Client: Which surface of the target, an IPExxxVDY family protein from Cytophagales, does this nanobody cover? Both chains are numbered sequentially along the sequences given here.
Target: MIGIDIGRVIISGDTDIPNQFFSEDYLSVLPVNQAFDAIRQIVEKYGSTKVHLVSKCGELTQQRTLHWLDHHQFFETTGVFRSQVWFCRERHEKQGICEAQGIRTFIDDRFTVLQHLLELDRLLLFCPSEKELEAFEAAQKPEKIQIVDGWETALKVLIK
Starting nanobody: QVKLQESGGGLVQPGGSLRLSCASSVPISSLYFMGWYRQAPGKQRELVAGIFDDDSIDYADSVKGRFTISRDDAKNTVFLQMNSLTTEDTAVYYCNAVLERRRRFTNYWGQGTQVTVSS

Co-folded model of the target and the binder:
């Protein structure tokens, strides 16, 4: 089963309007390039029951995230089940969700999250910031982690 | 770091054929993936065909049976033979490569070549 982070992986973190996701205009935040189409193809290959979203955030961000996904027709476009979206409050809790759901592949933009998931089979570090790359290098570049520069690349790694 | 140069685009009538070429600045054997995408006006860029480092080949459903991807390692070149062309095949065709080094996968694009299918 595949777990996918939401922030900066599906919902764009970069915008011309600073802090837009925390304003009244949060629904105008764009998807990450190719995210919907790539996830649709992953669902097509593995099935809707095999794809999960997993996000660490607070209560307000959780509500806005769910509303954003519905507003942009994410579930209709990709075939991901709304019942397979999981939220937690602390980074280590993603490991418990992965264990409970049988998630063995995980995609996240943060090494500081993926370092808690090293027992999984496959880990993709998605478009990491320089700060996250520095953390990855300081941790001696764990061998299980693969770095991808976008969804078109991630899809090729995941579908192969 | 990887430079890709497309050639072979142009104008062709429906039912006709074209052969696209993409020369790589590095050996194809050193690439994780090499292939072709296309983008029609007002549409998202889509995969057409590609070859992975294990020689597996992927085709878009819309081109299966009509298009054939091949490689020539001596020339560092990948080819796309396009047969039975229709107006729906009109697009800019981009060569694409993915380089893997030390588990970092990096995407490279050519400049694109126009393919126009019209009577």

Consultant: It covers a helix face with E152, T153, K156 and V157, the neighbouring strand I145 to V148, and loop residues including K141 to E143, D149 and K160. In the binder, CDR1 and CDR2 sit over K156 and K160, while CDR3 runs along the strand, its R103 and F105 pairing backbone to backbone with target I147. Structures and rankings alike are a prediction model's reading of the interface; nothing here is a laboratory measurement.

Client: Take V98A first. What does V98 do in the template?

Consultant: V98 is in CDR3 and rests against target K156. The mutant ranks far worse, and the model can no longer place it reliably on the target. Alanine offers less greasy surface to the lysine's carbon chain, which probably contributes, but one trimmed contact doesn't explain so large a drop. The template stays as it was.

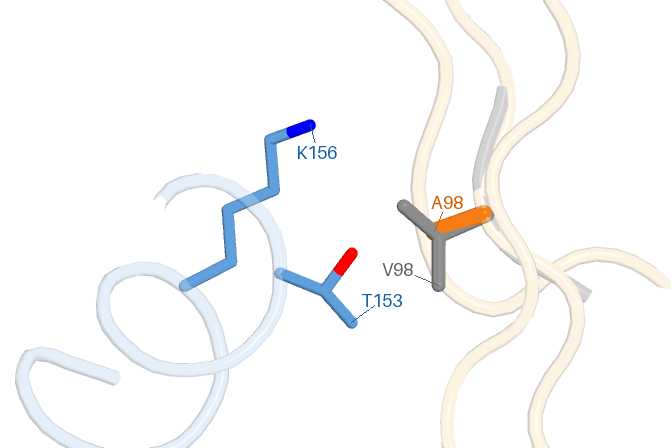
V98A, with the old side chain in gray, the new one in orange and target residues T153 and K156 in blue. In every panel, a dashed line is a polar contact in that particular model; the text follows the consensus of the predictions, so the two can differ.

Client: What about D54Y together with V98Q? D54, in CDR2, lies against K160, and V98 against K156.

Consultant: This double mutant is expected to be a far weaker binder, again without a dependable placement. The pair swaps an acid near a lysine for a neutral ring, and a greasy side chain for a polar one. Either change could be to blame, and this result can't separate them. The template is unchanged.

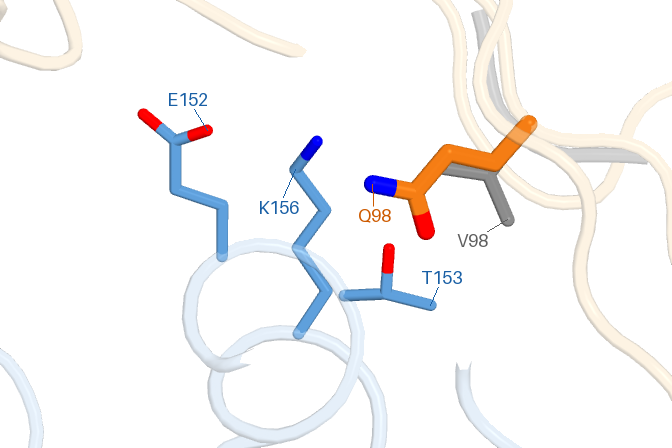
V98Q, from the double mutant with D54Y, shown near target residues E152, T153 and K156.

Client: Now Y32F, in CDR1. The tyrosine touches K156, V157 and K160.

Consultant: Predicted affinity rises, and F32 joins the template. The phenylalanine touches the same three target residues, so the contacts don't explain the gain. They do suggest that the ring, which both residues share, is doing the touching.

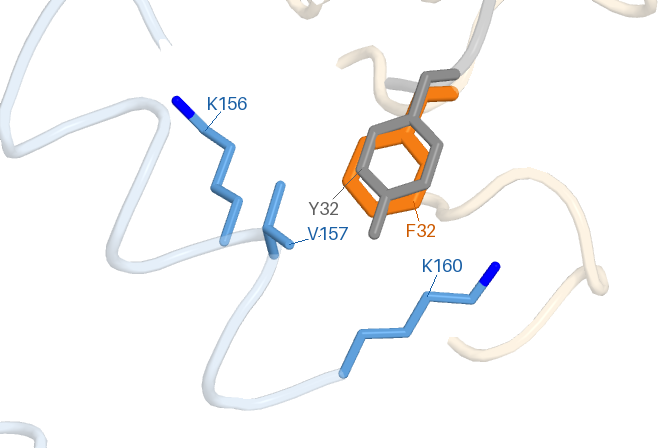
Y32F beside target residues K156, V157 and K160.

Client: And F32T, at that same position?

Consultant: F32 covers K156, V157 and K160 with its ring. The change to threonine is predicted to be very harmful: the model loses its reliable placement of the binder. Threonine is small and partly polar, so it likely can't replace the ring's broad greasy surface. F32 stays.

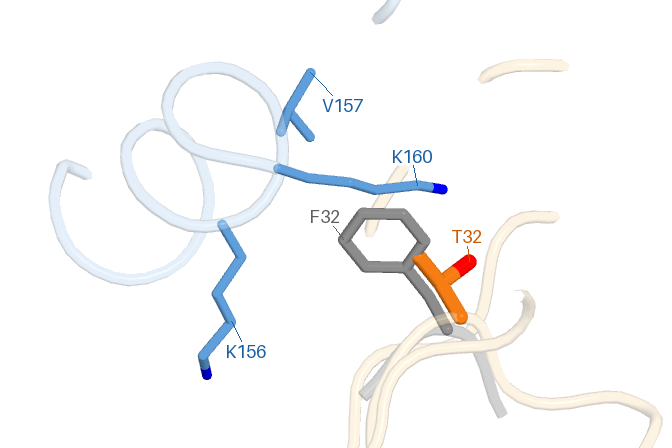
F32T beside target residues K156, V157 and K160.

Client: Next, N96V with R103K, both in CDR3. What do the old residues hold?

Consultant: N96 hydrogen-bonds to K156. R103 does more: its side chain hydrogen-bonds to the backbone of K141, P142 and E143, forms a salt bridge with E143 and lies against Q146, while its backbone pairs with I147. The double mutant ranks far worse, with no trustworthy placement. Valine can't make a side-chain hydrogen bond, and lysine keeps the charge but has fewer hydrogen-bonding groups than arginine. Both losses may matter; the shares are unknown. The template holds.

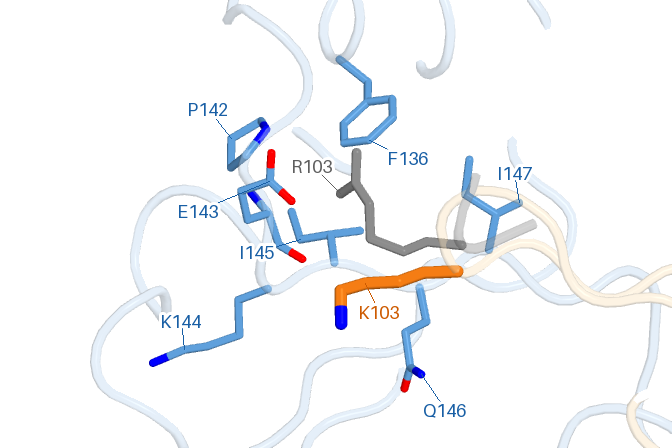
R103K, from the double mutant with N96V, near target residues F136, P142, E143, K144, I145, Q146 and I147.

Client: Then D53W with N96D. D53, in CDR2, has a salt bridge with K160, and N96 a hydrogen bond to K156.

Consultant: The pair is predicted to stabilize the complex, and both changes enter the template. W53 lies against K160, and D96 forms a salt bridge with K156. Nearby, D54 gains a salt bridge and S56 a hydrogen bond, both with K160, and Y37 now touches E152. An acid facing K156 is a plausible source of the gain, but the two changes came together, so neither can claim it.

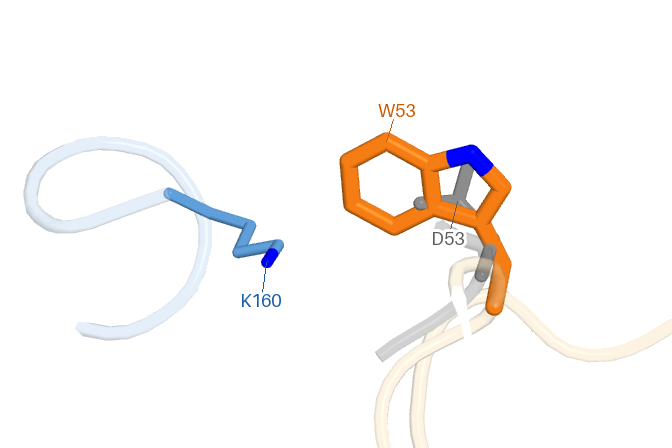
D53W, from the double mutant with N96D, beside target residue K160.

Client: How does F32L with R103F fare? F32 covers K156, V157 and K160; R103 grips the K141 to E143 backbone.

Consultant: Much worse in the ranking. L32 touches only V157. F103 keeps its backbone pairing with I147 and lies against F136, K141 and E143, but its side chain can't hydrogen-bond. New contacts appear elsewhere, including a salt bridge from binder R102 to E143, without rescuing the mutant. The likely cost is lost ring surface, lost arginine bonds or both. The template carries on unchanged.

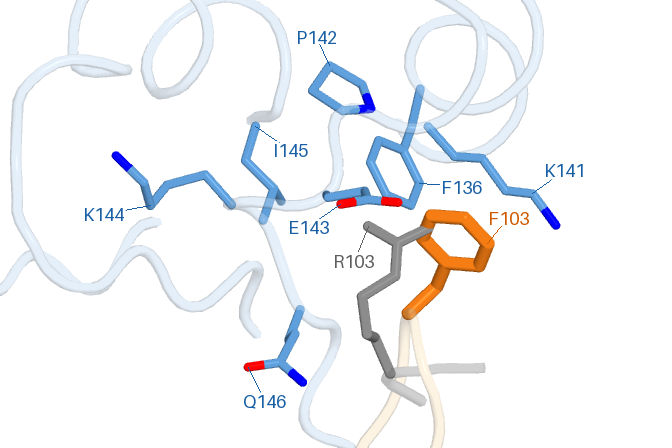
R103F, from the double mutant with F32L, near target residues F136, K141, P142, E143, K144, I145 and Q146.

Client: Consider S56A with R103A. S56, in CDR2, hydrogen-bonds to K160, and R103 still holds the loop backbone.

Consultant: This mutant is expected to be a weaker binder, though the fall is not among the largest. A56 only grazes K160. A103 touches Q146 and keeps the backbone pairing with I147, but the side-chain bonds to K141, P142 and E143 are gone. Alanine has no polar group to replace either side chain, and the blame can't be divided. Neither change is kept.

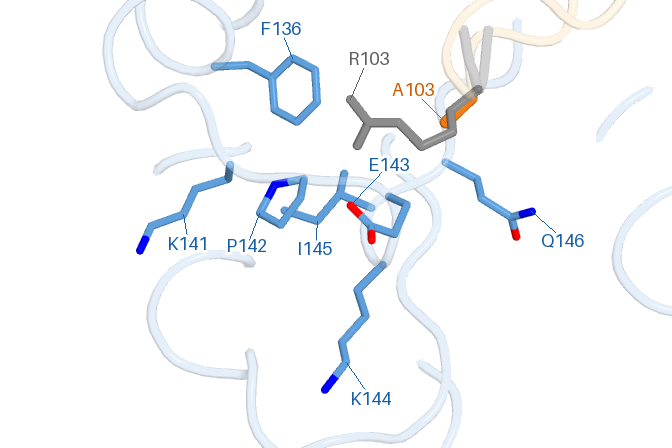
R103A, from the double mutant with S56A, near target residues F136, K141, P142, E143, K144, I145 and Q146.

Client: What if D96, with its salt bridge to K156, becomes glycine: D96G?

Consultant: That single change is predicted to destabilize the complex badly. G96 has no lasting contact with the target, and V98 and Y37 also come away from K156. Glycine has no side chain, so losing the negative charge opposite K156 is the likely reason. D96 remains.

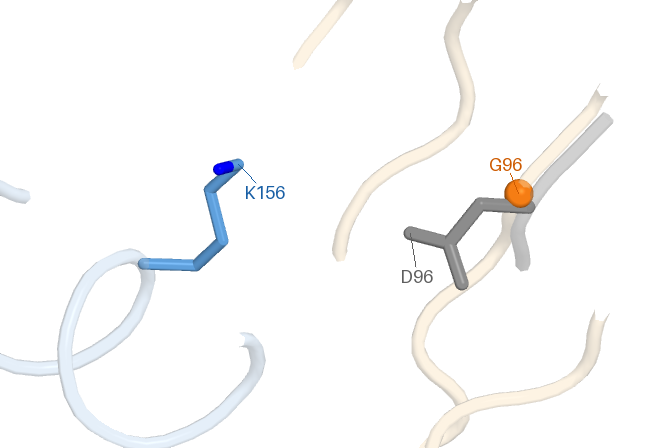
D96G beside target residue K156.

Client: R103Y with R104W puts two aromatics in CDR3. What did the arginines do?

Consultant: R103 bonds to the backbone of K141, P142 and E143, while R104 lies against I147. The double mutant ranks far worse. Y103 rests on F136 and K141, and W104 on L133 and I147, so greasy contact grows while R103's hydrogen bonds to the loop disappear. That trade probably hurts, but the part played by W104 is unclear. Both arginines stay.

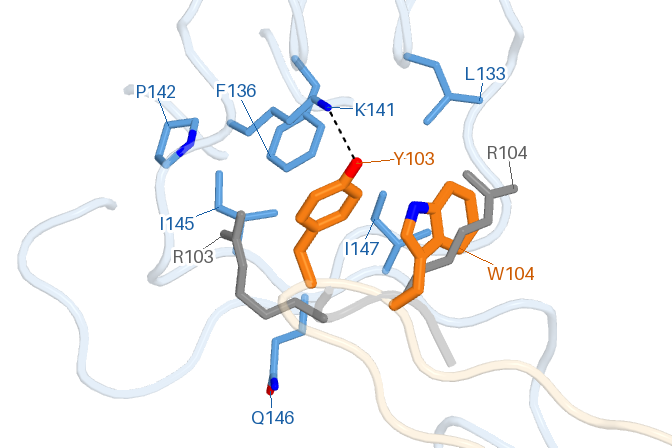
R103Y and R104W near target residues L133, F136, K141, P142, I145, Q146 and I147.

Client: F33, in CDR1, sits against K156. What does F33E do?

Consultant: Predicted affinity falls, even though E33 forms a salt bridge with K156. Around it, F32 and F52 lose their contacts with K156, and Y37 loses its hydrogen bond to that lysine. The new charge pair probably doesn't repay the aromatic contact given up. The template keeps F33.

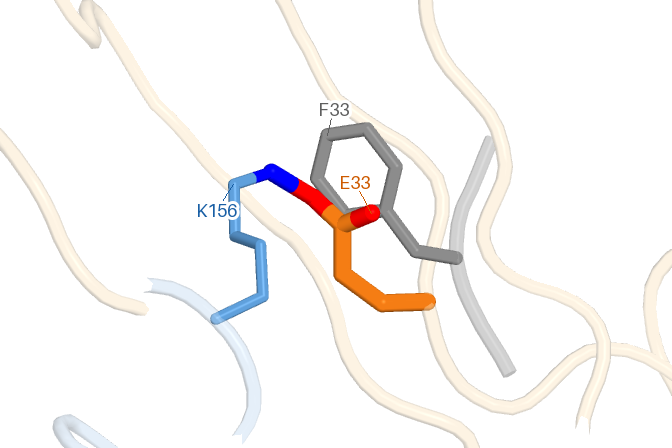
F33E beside target residue K156.

Client: And N107Q, at the end of CDR3? N107 hydrogen-bonds to D149 through its backbone and to T153 through its side chain.

Consultant: It ranks better and becomes part of the template. The backbone bond to D149 stays, while the side-chain bond moves to E152. Glutamine is longer than asparagine and still neutral, which may suit that partner. W53 loses its contact with K160, evidently at no net cost.

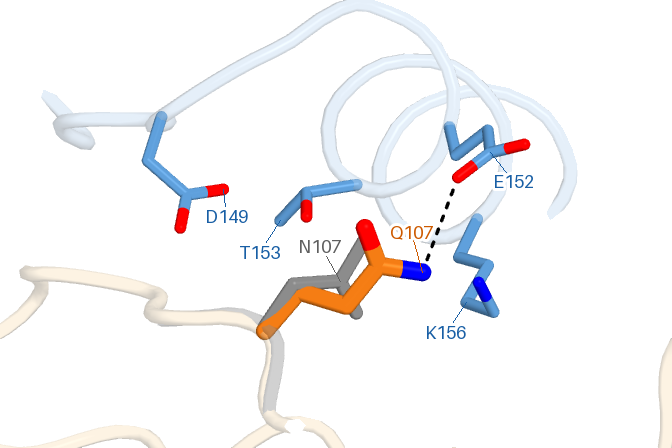
N107Q near target residues D149, E152, T153 and K156.

Client: With that in place, what about F32Y, restoring the original tyrosine?

Consultant: F32 touches K156, V157 and K160. The reversal is predicted to be harmless, with a ranking about level with the template, which keeps F32. Y32 gains a hydrogen bond to the backbone of K156 but no longer touches K160; those differences may roughly cancel.

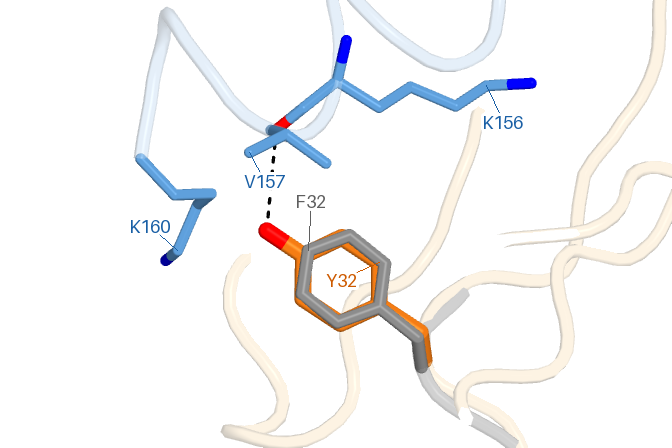
F32Y beside target residues K156, V157 and K160.

Client: D54Y on its own, then. D54 now has a salt bridge with K160.

Consultant: It is expected to be a much weaker binder. Y54 finds no stable partner on the target, and S56 loses its hydrogen bond to K160. A neutral ring can't replace the acid's charge, the likely reason for the fall. D54 stays.

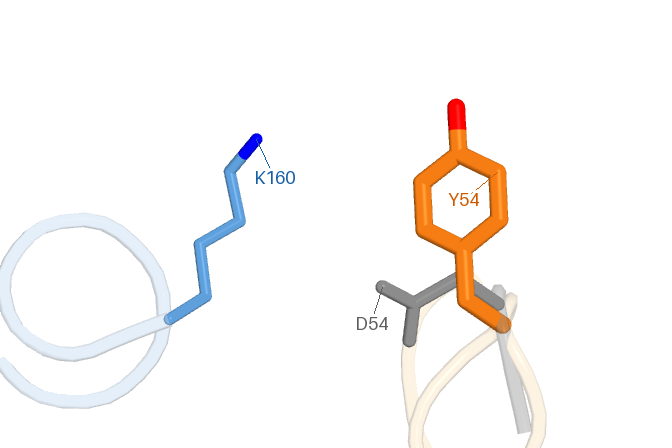
D54Y beside target residue K160.

Client: Could Q107K work? Q107 bonds to D149 through its backbone and to E152 through its side chain.

Consultant: The model considers it very harmful. Yet K107 keeps the backbone bond and adds a salt bridge with E152, so the visible contacts don't explain the result. An apparently good charge pair is no guarantee. Q107 stays.

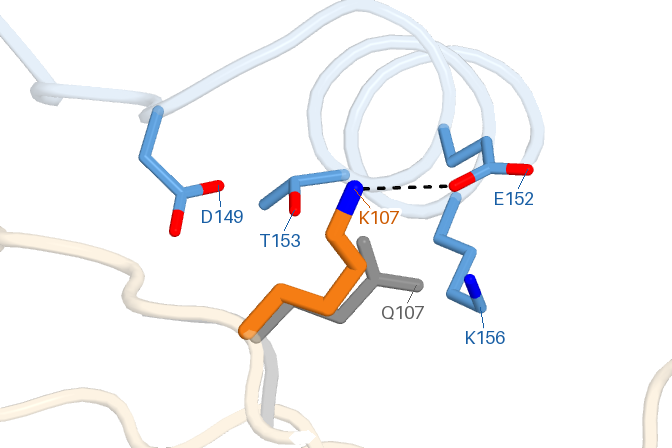
Q107K near target residues D149, E152, T153 and K156.

Client: F105L trims a CDR3 ring that touches Q146, T153 and V157. What follows?

Consultant: The mutant ranks worse. L105 keeps Q146, T153 and the backbone pairing with I147 but loses V157, and F32 loses K160. Leucine's smaller, non-aromatic side chain probably covers less of the helix. F105 is retained.

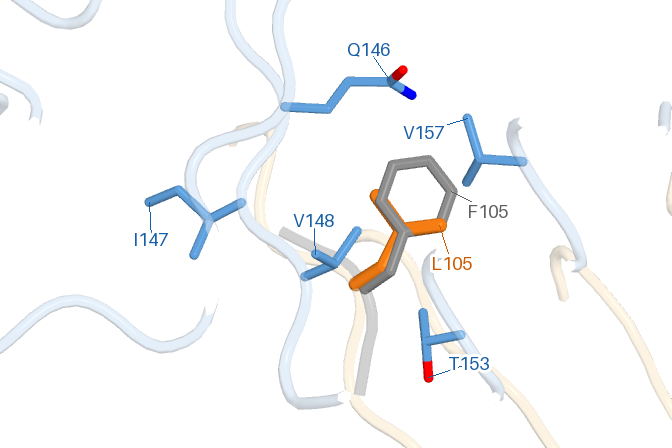
F105L near target residues Q146, I147, V148, T153 and V157.

Client: And R104F with Q107K? R104 lies against I147, and Q107 bonds to D149 and E152.

Consultant: Predicted affinity falls steeply, and the model can't settle the binder on the target. Q107K alone is already very harmful, so this says little about R104F. The template doesn't move.

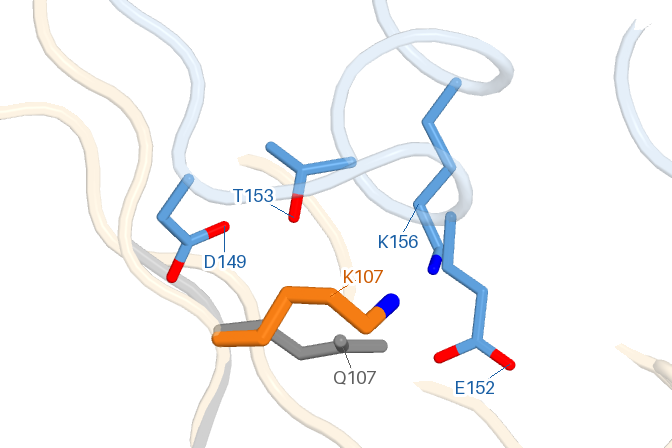
Q107K, from the double mutant with R104F, near target residues D149, E152, T153 and K156.

Client: What about R103W alone? R103 now bonds to the backbone of K141, E143 and I145 and touches E143 and Q146.

Consultant: It is predicted to weaken the complex. W103 rests on F136 and K141, keeping one side-chain bond, to the K141 backbone, and the pairing with I147. Q107 loses its bonds to D149 and E152. A bulky ring with less hydrogen-bonding capacity likely can't do arginine's job here. R103 stays.

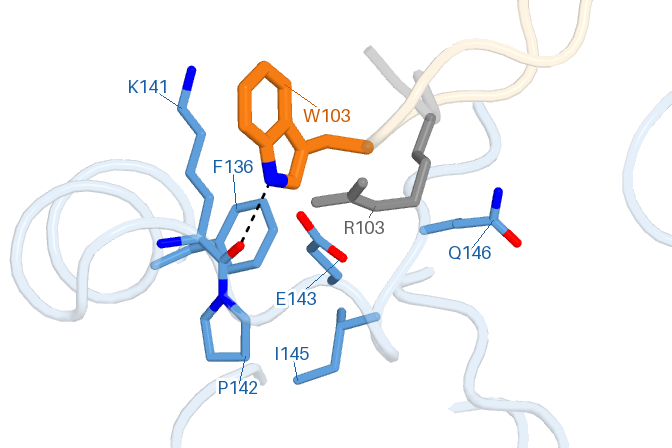
R103W near target residues F136, K141, P142, E143, I145 and Q146.

Client: So which design is the overall best, and what does this target want from a binder?

Consultant: The best is the template carrying Y32F, D53W, N96D and N107Q, which ranks far better than the starting nanobody.
Final nanobody: QVKLQESGGGLVQPGGSLRLSCASSVPISSLFFMGWYRQAPGKQRELVAGIFWDDSIDYADSVKGRFTISRDDAKNTVFLQMNSLTTEDTAVYYCDAVLERRRRFTQYWGQGTQVTVSS

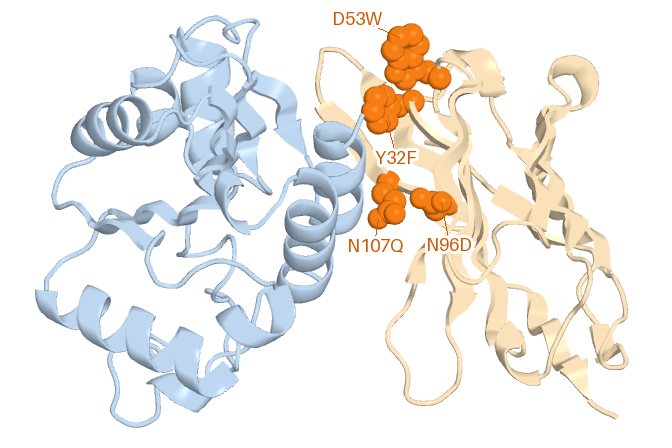
The whole final complex, with the target in pale blue, the binder in pale orange and the side chains changed from the start as orange spheres.

Client: Which positions carry it, and what should a designer avoid?

Consultant: The predictions favor aromatic rings at 32, 33 and 105 over the helix and its lysines. At 32, phenylalanine and tyrosine both serve, while threonine fails; leucine there was tested only alongside another change. They favor acids facing the lysines: D96 toward K156 and D54 toward K160. Glycine at 96 and tyrosine at 54 each do great harm alone. V98 should stay greasy and no smaller, since alanine fails and glutamine fails in a pair.

R103 looks best left as arginine, bonding to the loop backbone. Tryptophan is worse alone, and every other replacement fell in company with a second change. At 107, a neutral glutamine is favored over asparagine, and lysine is to be avoided despite its salt bridge with E152. The value of W53 remains open, because it arrived with D96 and ends with no listed contact. R104 is also unsettled, having changed only in pairs.

The broader lesson is to match charge to K156 and K160 without giving up the rings around them, and not to trust a new contact by itself: F33E and Q107K both gain salt bridges and still rank lower.